Target, a C-type lysozyme inhibitor domain-containing protein from Methylobacterium (possibly one domain of it): MVTRLRIVVLAAGLIPATALAQPQRNTVVFACPGGARLSVEFAVGDFTQPAVVHPPSGPAVSLKPQPAADGFRYGDGTRELRGRGNDVTWSDGAAPPLACTSGRR

Starting binder, a 119-residue nanobody: QVQLVESGGGLVQAGGSLRLSCTASGRTFSISAMAWFRQAPGKEREFLATVSWSSGSAYYMDSVKGRFTISRDKGKNTVYLQMDSLKPEDTAVYYCTAKTNPFESYDYWGQGTQVTVSS

Structure prediction before any mutation:
Amino acid sequence: MVTRLRIVVLAAGLIPATALAQPQRNTVVFACPGGARLSVEFAVGDFTQPAVVHPPSGPAVSLKPQPAADGFRYGDGTRELRGRGNDVTWSDGAAPPLACTSGRR
Amino acid sequence: QVQLVESGGGLVQAGGSLRLSCTASGRTFSISAMAWFRQAPGKEREFLATVSWSSGSAYYMDSVKGRFTISRDKGKNTVYLQMDSLKPEDTAVYYCTAKTNPFESYDYWGQGTQVTVSS
């Protein structure tokens, strides 16, 4: 008497990864003084998600949203991206803030 | 396009609580965030808290963090400000506001509701 059962690892090939539709993100490139560029990834439709800032130099950084009376602000206590519309100010705590602008968002 | 009406203001003793409501009407589908501001006599308007319309996530200024709670009910097109542990310095006109573009200014403003905290 041999009971054979098989295995069936049902590979959960079902990915209703549906619910995994990530928040859509936009990348905006800002022109800064001296020909430098700053690019930022924003979450579309939910400003309470982090923004990822690619500074003119140095590594990218993920910054949490912060309260702002006008426009938006993202920061981690040392670095800050603050802006409204097409204009942003980037501060990394070490140098004077950079005032940068984009043609659209 | 969006109209906002606040309610729930009044007189309350220090240490007490009050809940403000603000109901939106009009093109409410376009709202991205709602917020509360206040203005005391002779002072600049102060931003207090904001809530994302889609996610319900909330952000607070340090002056009210831990005492005030902003929340929203999308089904009623209403934002709330629960104010606990009220102090005389919380006395002000409180304004409900909304914006359609999250990266711009708050464009829609209610008429304000007075909150008076007596010592």
């Amino acid at each position: 008497m041999v009971t054979r059962l098989r295995i069936v690892v049902l590979a959960a090939g079902l990915i209703p990864a549906t619910a995994l539709a990530q928040p859509q993100r936009n990348t905006v490139v800002f022109a800064c003084p001296g020909g430098a560029r700053l690019s930022v990834e924003f979450a579309v439709g939910d400003f309470t998600q982090p923004a990822v800032v690619h500074p003119p130099s140095g590594p990218a950084v993920s910054l949490k949203p912060q309260p702002a009376a006008d426009g938006f602000r993202y920061g981690d206590g040392t670095r800050e991206l603050r802006g409204r519309g097409n204009d942003v100010t980037w501060s990394d705590g070490a140098a004077p803030p950079l005032a940068c602008t984009s043609g659209r968002r | 396009q969006v109209q906002l009406v606040e309610s729930g203001g009044g007189l309350v003793q220090a240490g007490g609580s009050l809940r403000l409501s603000c109901t939106a009407s009009g093109r409410t589908f376009s709202i991205s965030a709602m917020a509360w501001f206040r203005q005391a006599p002779g002072k600049e308007r102060e931003f207090l808290a904001t809530v994302s319309w889609s996610s319900g996530s909330a952000y607070y200024m340090d002056s009210v963090k831990g005492r005030f709670t902003i929340s929203r009910d999308k089904g009623k097109n209403t934002v709330y400000l629960q104010m606990d542990s009220l102090k005389p310095e919380d006395t002000a006109v409180y304004y409900c506001t909304a914006k359609t573009n999250p990266f711009e200014s708050y464009d829609y403003w209610g008429q304000g509701t007075q909150v008076t905290v007596s010592s």

The site combined strand residues of the target, including Phe42, Pro65 and Phe72, with loops carrying Gly45 to Thr48, Pro67 to Gly71, and Gly85. The binder's CDR2 lay against the first of these loops, its framework met target Pro67 to Ala69, and its CDR3 reached target Phe42, Phe47, Asp70 to Phe72, and Gly85.

Numbering ran sequentially along each chain, without an antibody scheme, and all substitutions were in the binder. Structures and effects on binding were computed, and none was measured. Each design was built on and compared with the best one so far, the incumbent.

Design 1 combined Ser54Thr in CDR2 with Pro102Ile in CDR3. Ser54 had hydrogen-bonded to the backbone of target Gly45, and Pro102 had rested on target Phe47. Predicted binding was unchanged, and the starting design remained the incumbent. Thr54 made the same hydrogen bond and Ile102 met the same ring, so each seemed simply to take over its predecessor's role.

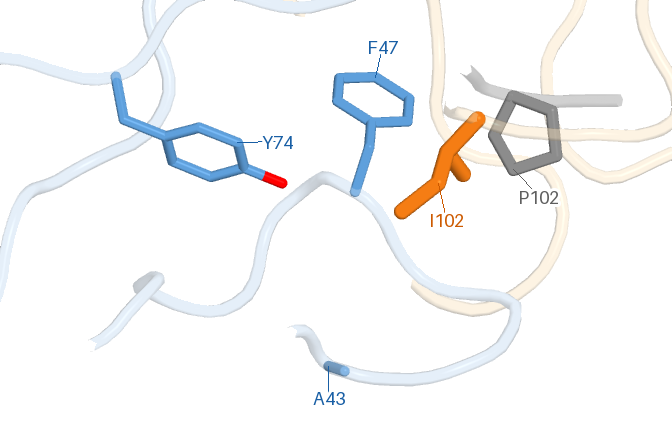
Pro102Ile near target Ala43, Phe47 and Tyr74, with the old side chain in gray, the new one in orange and target residues in blue. Here and below, any dashes link polar atoms that lie close in one sampled model; the discussion ignores those that don't recur across predictions.

Design 2 carried Ser55Thr, at a CDR2 serine that had hydrogen-bonded to target Asp46. There was no appreciable predicted gain or loss, and the substitution was not kept. Thr55 lacked the bond and only grazed target Asp46 and Thr48, suggesting that this bond contributed little.

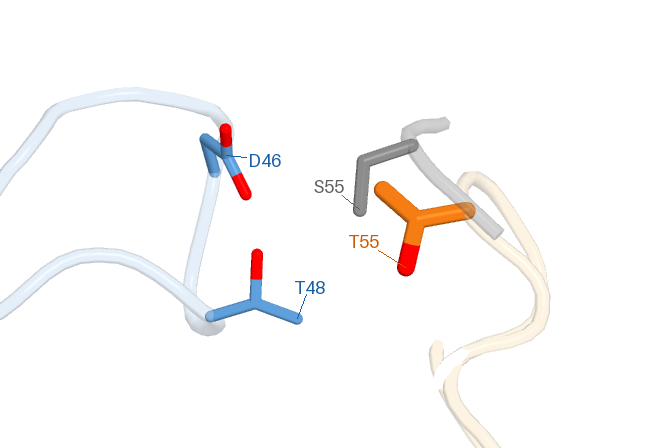
Ser55Thr beside target Asp46 and Thr48.

Design 3 paired Ser57Tyr in CDR2 with Ser105Tyr in CDR3. Ser57 had lain against target Thr48, while Ser105 had hydrogen-bonded to target Asp70. The pair was predicted to impair binding severely and was dropped. The complex could not be modelled reliably. Either ring might have crowded a space suited to serine, but their effects were not separable.

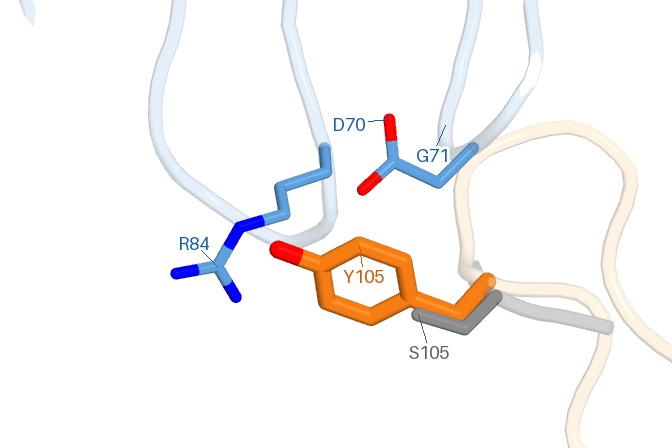
Ser105Tyr with target Asp70, Gly71 and Arg84.

Design 4 introduced Ser52Ile, where the CDR2 serine had sat against target Phe47. Predicted binding was reduced, so Ser52 stayed. The binder's placement became uncertain. Although isoleucine generally suits an aromatic neighbor, its branched side chain may have been too bulky this close to the target loop.

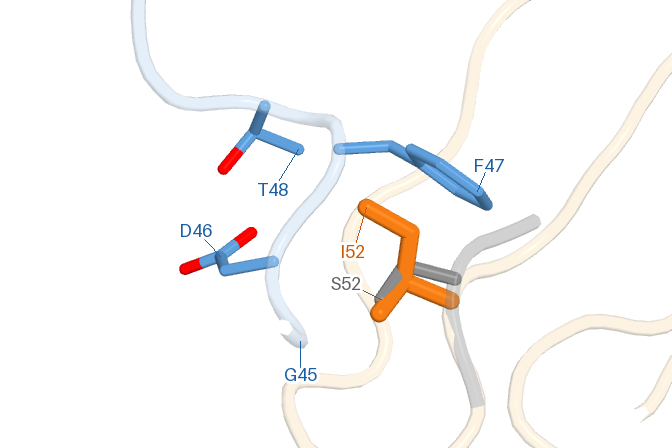
Ser52Ile beside the target loop from Gly45 to Thr48.

Design 5 joined Val51Gly in CDR2 to Pro102Phe. Val51 had made no consistent contact with the target, and Pro102 had touched target Phe47. The result was a predicted gain, and this design became the incumbent with both substitutions. Gly51 only brushed target Phe47, whereas Phe102 lay against target Phe47, Phe72 and Tyr74. A ring settling into this aromatic cluster was a plausible explanation, though an indirect effect of the glycine could not be excluded.

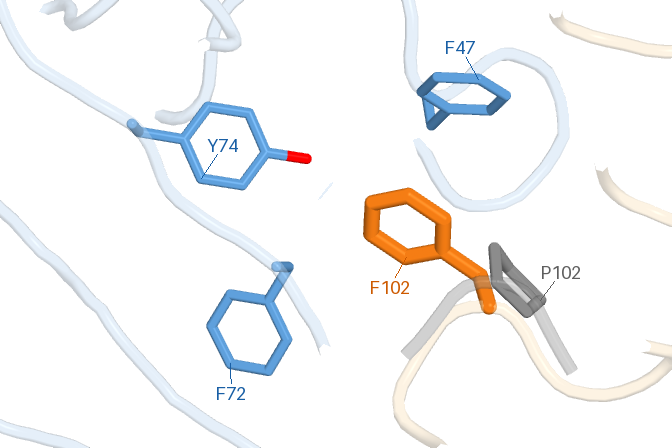
Pro102Phe among target Phe47, Phe72 and Tyr74.

Design 6 made Ser105Trp alone, replacing the serine that bonded to target Asp70. A large predicted loss followed, and the incumbent stood. No dependable binding geometry emerged. Tryptophan removed the hydroxyl and added a large ring system, and either change could have disturbed the fit against the Asp70 loop.

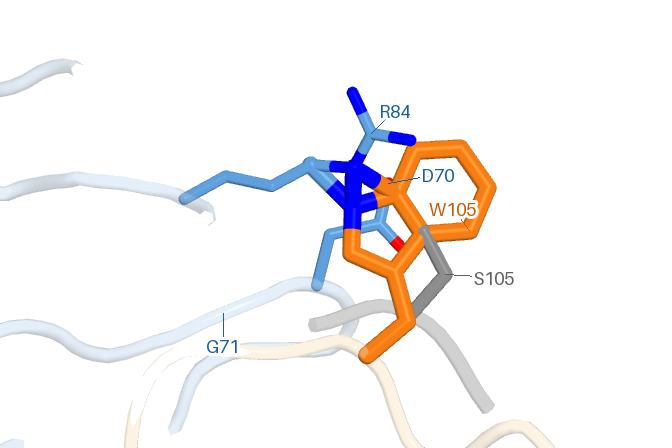
Ser105Trp with target Asp70, Gly71 and Arg84.

Design 7 tested Tyr106Gln in CDR3, where the tyrosine had covered target Ala69. Predicted binding was sharply reduced, and Tyr106 was retained. The model could not place the binder with confidence. A flexible, polar glutamine was probably a poor replacement for a flat ring over the alanine's methyl group, and the tyrosine may also have supported the shape of CDR3.

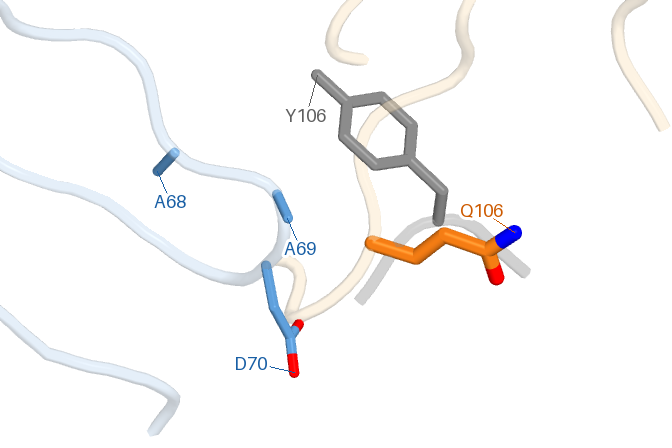
Tyr106Gln next to target Ala68, Ala69 and Asp70.

Design 8 combined Ser54Asn with Tyr106Glu. In the incumbent, Ser54 only skimmed target Gly45, and Tyr106 rested on target Ala69. This design was predicted to impair binding greatly and was set aside. Its pose was unreliable. Given design 7, losing the tyrosine could have been sufficient, and a carboxylate near target Asp70 may have added repulsion. The effect of Asn54 remained unknown.

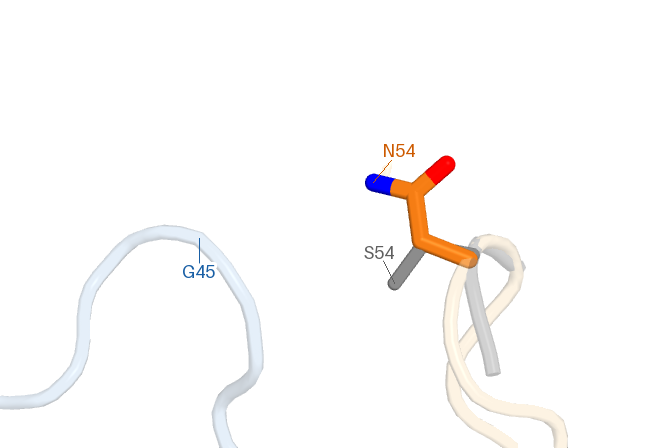
Ser54Asn near target Gly45, with the variant laid onto the earlier design's pose.

Design 9 made Phe102Ile, exchanging the ring that contacted target Phe47, Phe72 and Tyr74. The outcome was a predicted loss, and Phe102 stayed. Ile102 still touched target Phe47 but reached neither Phe72 nor Tyr74. Because Gly51 was present in both designs, this comparison isolated position 102 and suggested that hydrophobicity alone was insufficient without the ring's reach and flat face.

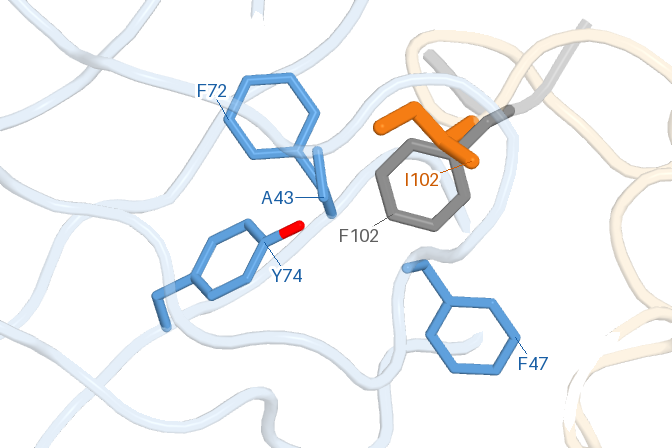
Phe102Ile with target Ala43, Phe47, Phe72 and Tyr74.

Design 10 carried Phe103Tyr in CDR3. Phe103 had nestled against target Phe42, Val44 and Phe72, with its backbone hydrogen-bonded to that of target Gly85. The substitution was predicted to impair binding and was not adopted. Tyr103 preserved the backbone bond and the aromatic contacts but lost target Val44. The added hydroxyl probably fitted poorly in this nonpolar setting.

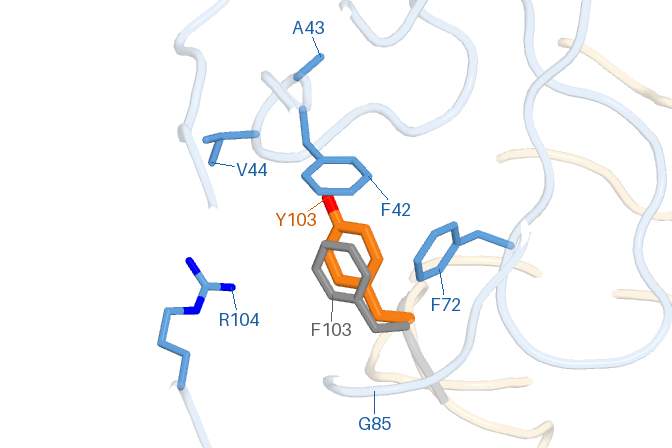
Phe103Tyr among target Phe42, Val44, Phe72 and Gly85.

Design 11 introduced Ser54Met, at the serine in marginal contact with target Gly45. Predicted binding was about the same, leaving the incumbent in place. Met54 made equally faint contact. Together with design 1, this suggested a peripheral position where extra bulk was tolerated but found nothing to engage.

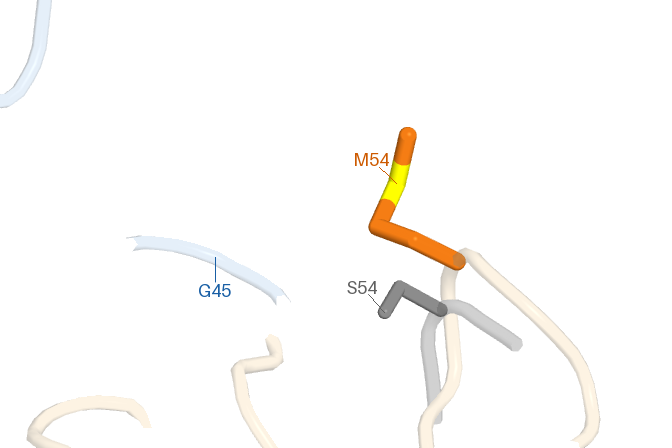
Ser54Met near target Gly45.

Design 12 made Ser105Leu, again at the hydrogen-bonding partner of target Asp70. Predicted binding fell steeply, and the serine was kept. Leu105 lay against target Asp70 and Arg84 without the hydrogen bond, placing a nonpolar group beside charged ones. Every design with a larger residue here had fared much worse, including the one with hydroxyl-bearing tyrosine, so the position appeared to need small size as well as a donor.

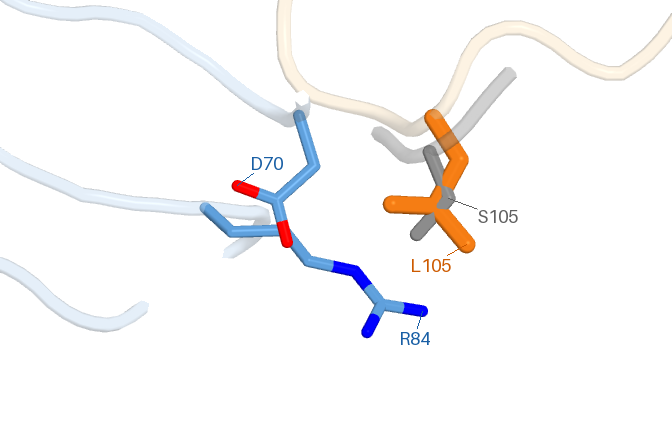
Ser105Leu against target Asp70 and Arg84.

Design 13 paired Ser55Pro with Lys99Ala in CDR3. Ser55 had been in only light contact with target Asp46 and Thr48, and Lys99 had hydrogen-bonded to the backbone of target Gly71. The pair produced a large predicted loss and was discarded. No trustworthy pose was obtained. Alanine could not replace lysine's long donor side chain, and proline could have distorted the CDR2 turn, so either might have been responsible.

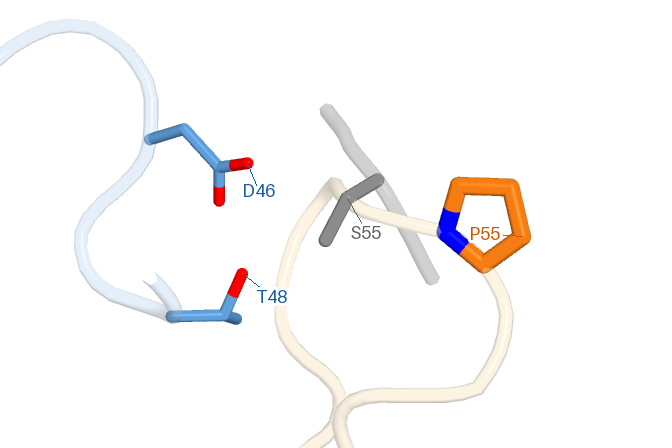
Ser55Pro near target Asp46 and Thr48, with the variant laid onto the earlier design's pose.

Design 14 combined Ser57Ala with Phe103Glu. Ser57 had touched target Thr48, while Phe103 had contacted target Phe42, Val44 and Phe72 and made its backbone bond to target Gly85. Predicted binding was greatly reduced, and neither substitution was carried forward. The arrangement of the complex was uncertain. A charge in the nonpolar space that had disfavored even tyrosine seemed the likelier cause, although Ala57 was not tested alone.

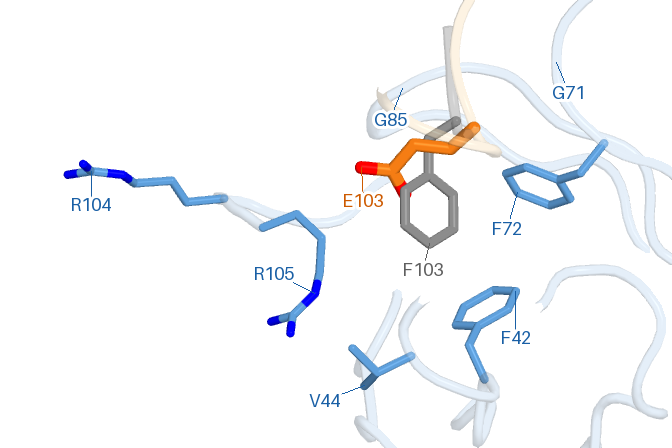
Phe103Glu with target Phe42, Val44, Phe72, Arg104 and Arg105.

Design 15 tested Ser32Asn in CDR1, where the serine had just grazed target Phe47. This substitution was predicted to improve binding greatly, and the design became the incumbent. Asn32 hydrogen-bonded to the backbone of target Val44, and the binder's Phe102 gained contact with target Phe42. The longer amide side chain apparently reached a backbone group that serine had missed, and may have helped seat CDR3 more deeply.

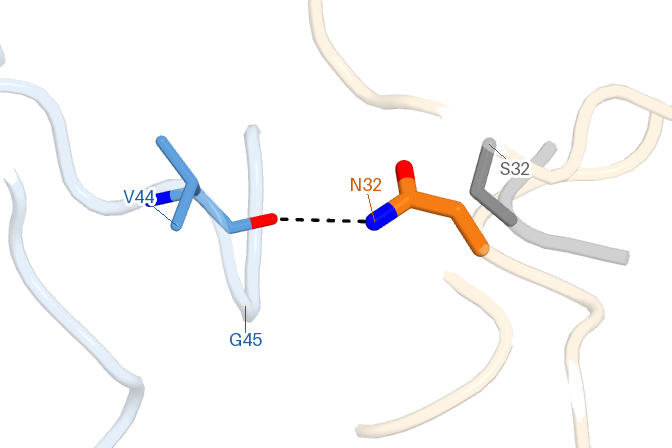
Ser32Asn beside target Val44 and Gly45.

Design 16 joined Asn32Tyr to Thr50Met in CDR2. Asn32 had bonded to the backbone of target Val44, and Thr50 had lain against target Phe47. A large predicted loss resulted, so the incumbent was retained. Tyr32 kept the hydrogen bond, and both new residues touched target Phe47. However, the binder's Ala33 lost its contact with that ring, and its Ser52 and Ser55 lost the hydrogen bonds they had made to target Asp46 in the incumbent. Added bulk at one or both positions probably displaced the target loop.

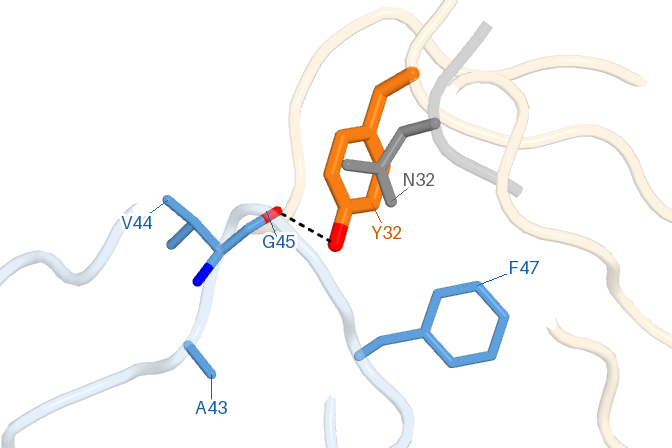
Asn32Tyr with target Ala43, Val44, Gly45 and Phe47.

Design 17 combined Phe102Pro with Glu104Ser in CDR3. Phe102 had by then contacted target Phe42, Val44, Phe47, Phe72 and Tyr74, and Glu104 had formed a backbone-to-backbone hydrogen bond with target Gly71. The pair was predicted to impair binding severely and was dropped. Pro102 touched only target Val44, while Ser104 preserved the backbone bond. Emptying the aromatic cluster was consistent with design 9, but removing the glutamate's charge could also have contributed.

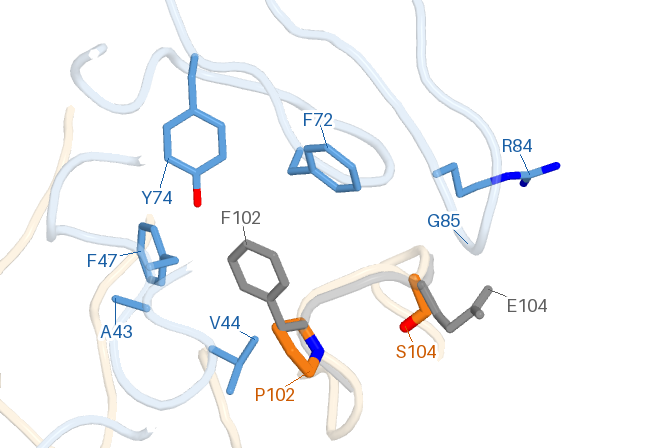
Phe102Pro and Glu104Ser with target Val44, Phe47, Phe72, Tyr74 and Arg84.

Design 18 carried Tyr59Arg in CDR2 and Asn101Asp in CDR3. Tyr59 had spread across target Phe47, Thr48, Pro65 and Pro67, whereas Asn101 had no stable partner on the target. Predicted binding was improved, and both substitutions passed into a new incumbent. Arg59 hydrogen-bonded to the backbone of target Thr48 and lay along Thr48 and Pro67, and Asp101 formed a salt bridge with target Arg105. The polar interactions may have outweighed the lost ring contacts, but neither substitution could be credited individually.

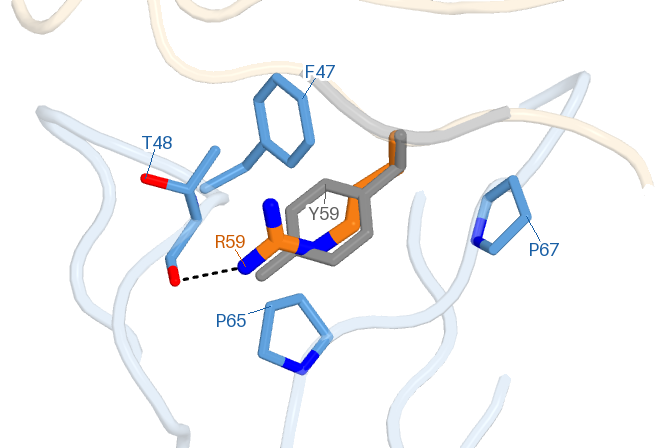
Tyr59Arg with target Phe47, Thr48, Pro65 and Pro67.

Design 19 paired Gly51Tyr with Glu104Asp. Gly51 had only brushed target Phe47. Glu104, besides its backbone bond to target Gly71, made salt bridges with target Arg84 and Arg105 in the incumbent. The outcome was a predicted loss, and the incumbent stood. Tyr51 was just as marginal a contact, and Asp104 kept the backbone bond but neither salt bridge, although the binder's Phe103 gained a contact with target Gly85. Aspartate was probably too short to reach the arginines, though an effect of Tyr51 could not be excluded.

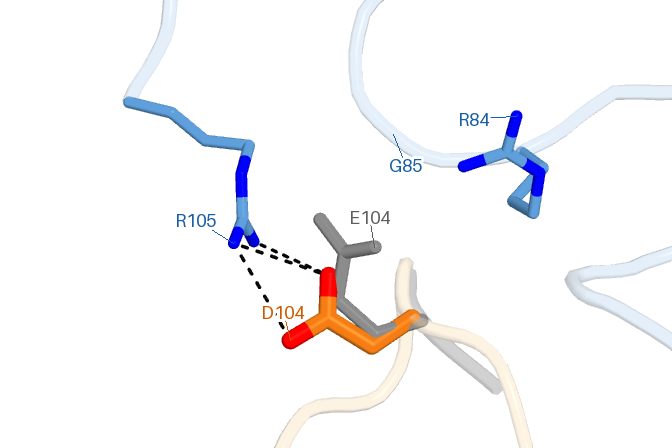
Glu104Asp near target Arg84, Gly85 and Arg105.

The best design overall was design 18, carrying Ser32Asn, Val51Gly, Tyr59Arg, Asn101Asp and Pro102Phe. Its interface was modelled with confidence, and its predicted binding was greatly improved over the start.

Final sequence: QVQLVESGGGLVQAGGSLRLSCTASGRTFSINAMAWFRQAPGKEREFLATGSWSSGSARYMDSVKGRFTISRDKGKNTVYLQMDSLKPEDTAVYYCTAKTDFFESYDYWGQGTQVTVSS

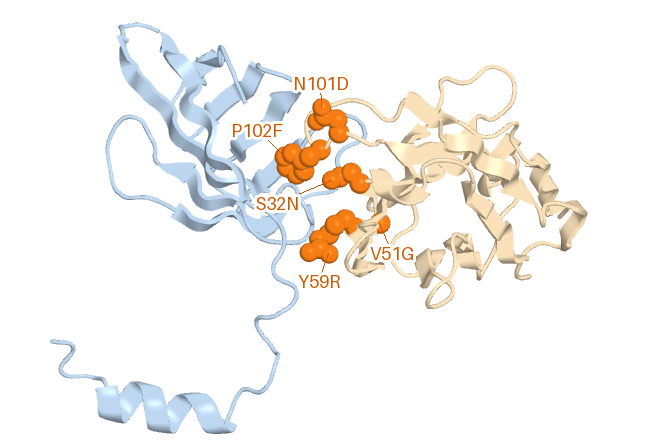
The final complex, with the target in pale blue, the binder in pale orange and side chains that differ from the start as orange spheres.

For this target, the predictions favored phenylalanine at binder positions 102 and 103, covering the hydrophobic surface of target Phe42, Val44, Phe47, Phe72 and Tyr74. Around that core they favored polar side chains of suitable length: Asn32 reaching the backbone of target Val44, a small Ser105 bonding to target Asp70, and Glu104 reaching target Arg84 and Arg105. Tyr106 was preferred over target Ala69, where binder framework residues Phe37 and Phe47 also lay. The best design further used Asp101 against target Arg105, and Arg59 and Lys99 against the backbones of target Thr48 and Gly71, though these positions, like 51 and 104, were only varied alongside others.

The predictions disfavored bulk at binder positions 52 and 105, enlarging 32 and 50 together, an aliphatic residue at 102, a polar group at 103 and loss of the ring at 106. Position 54 tolerated threonine or methionine, and position 55 threonine, without predicted benefit.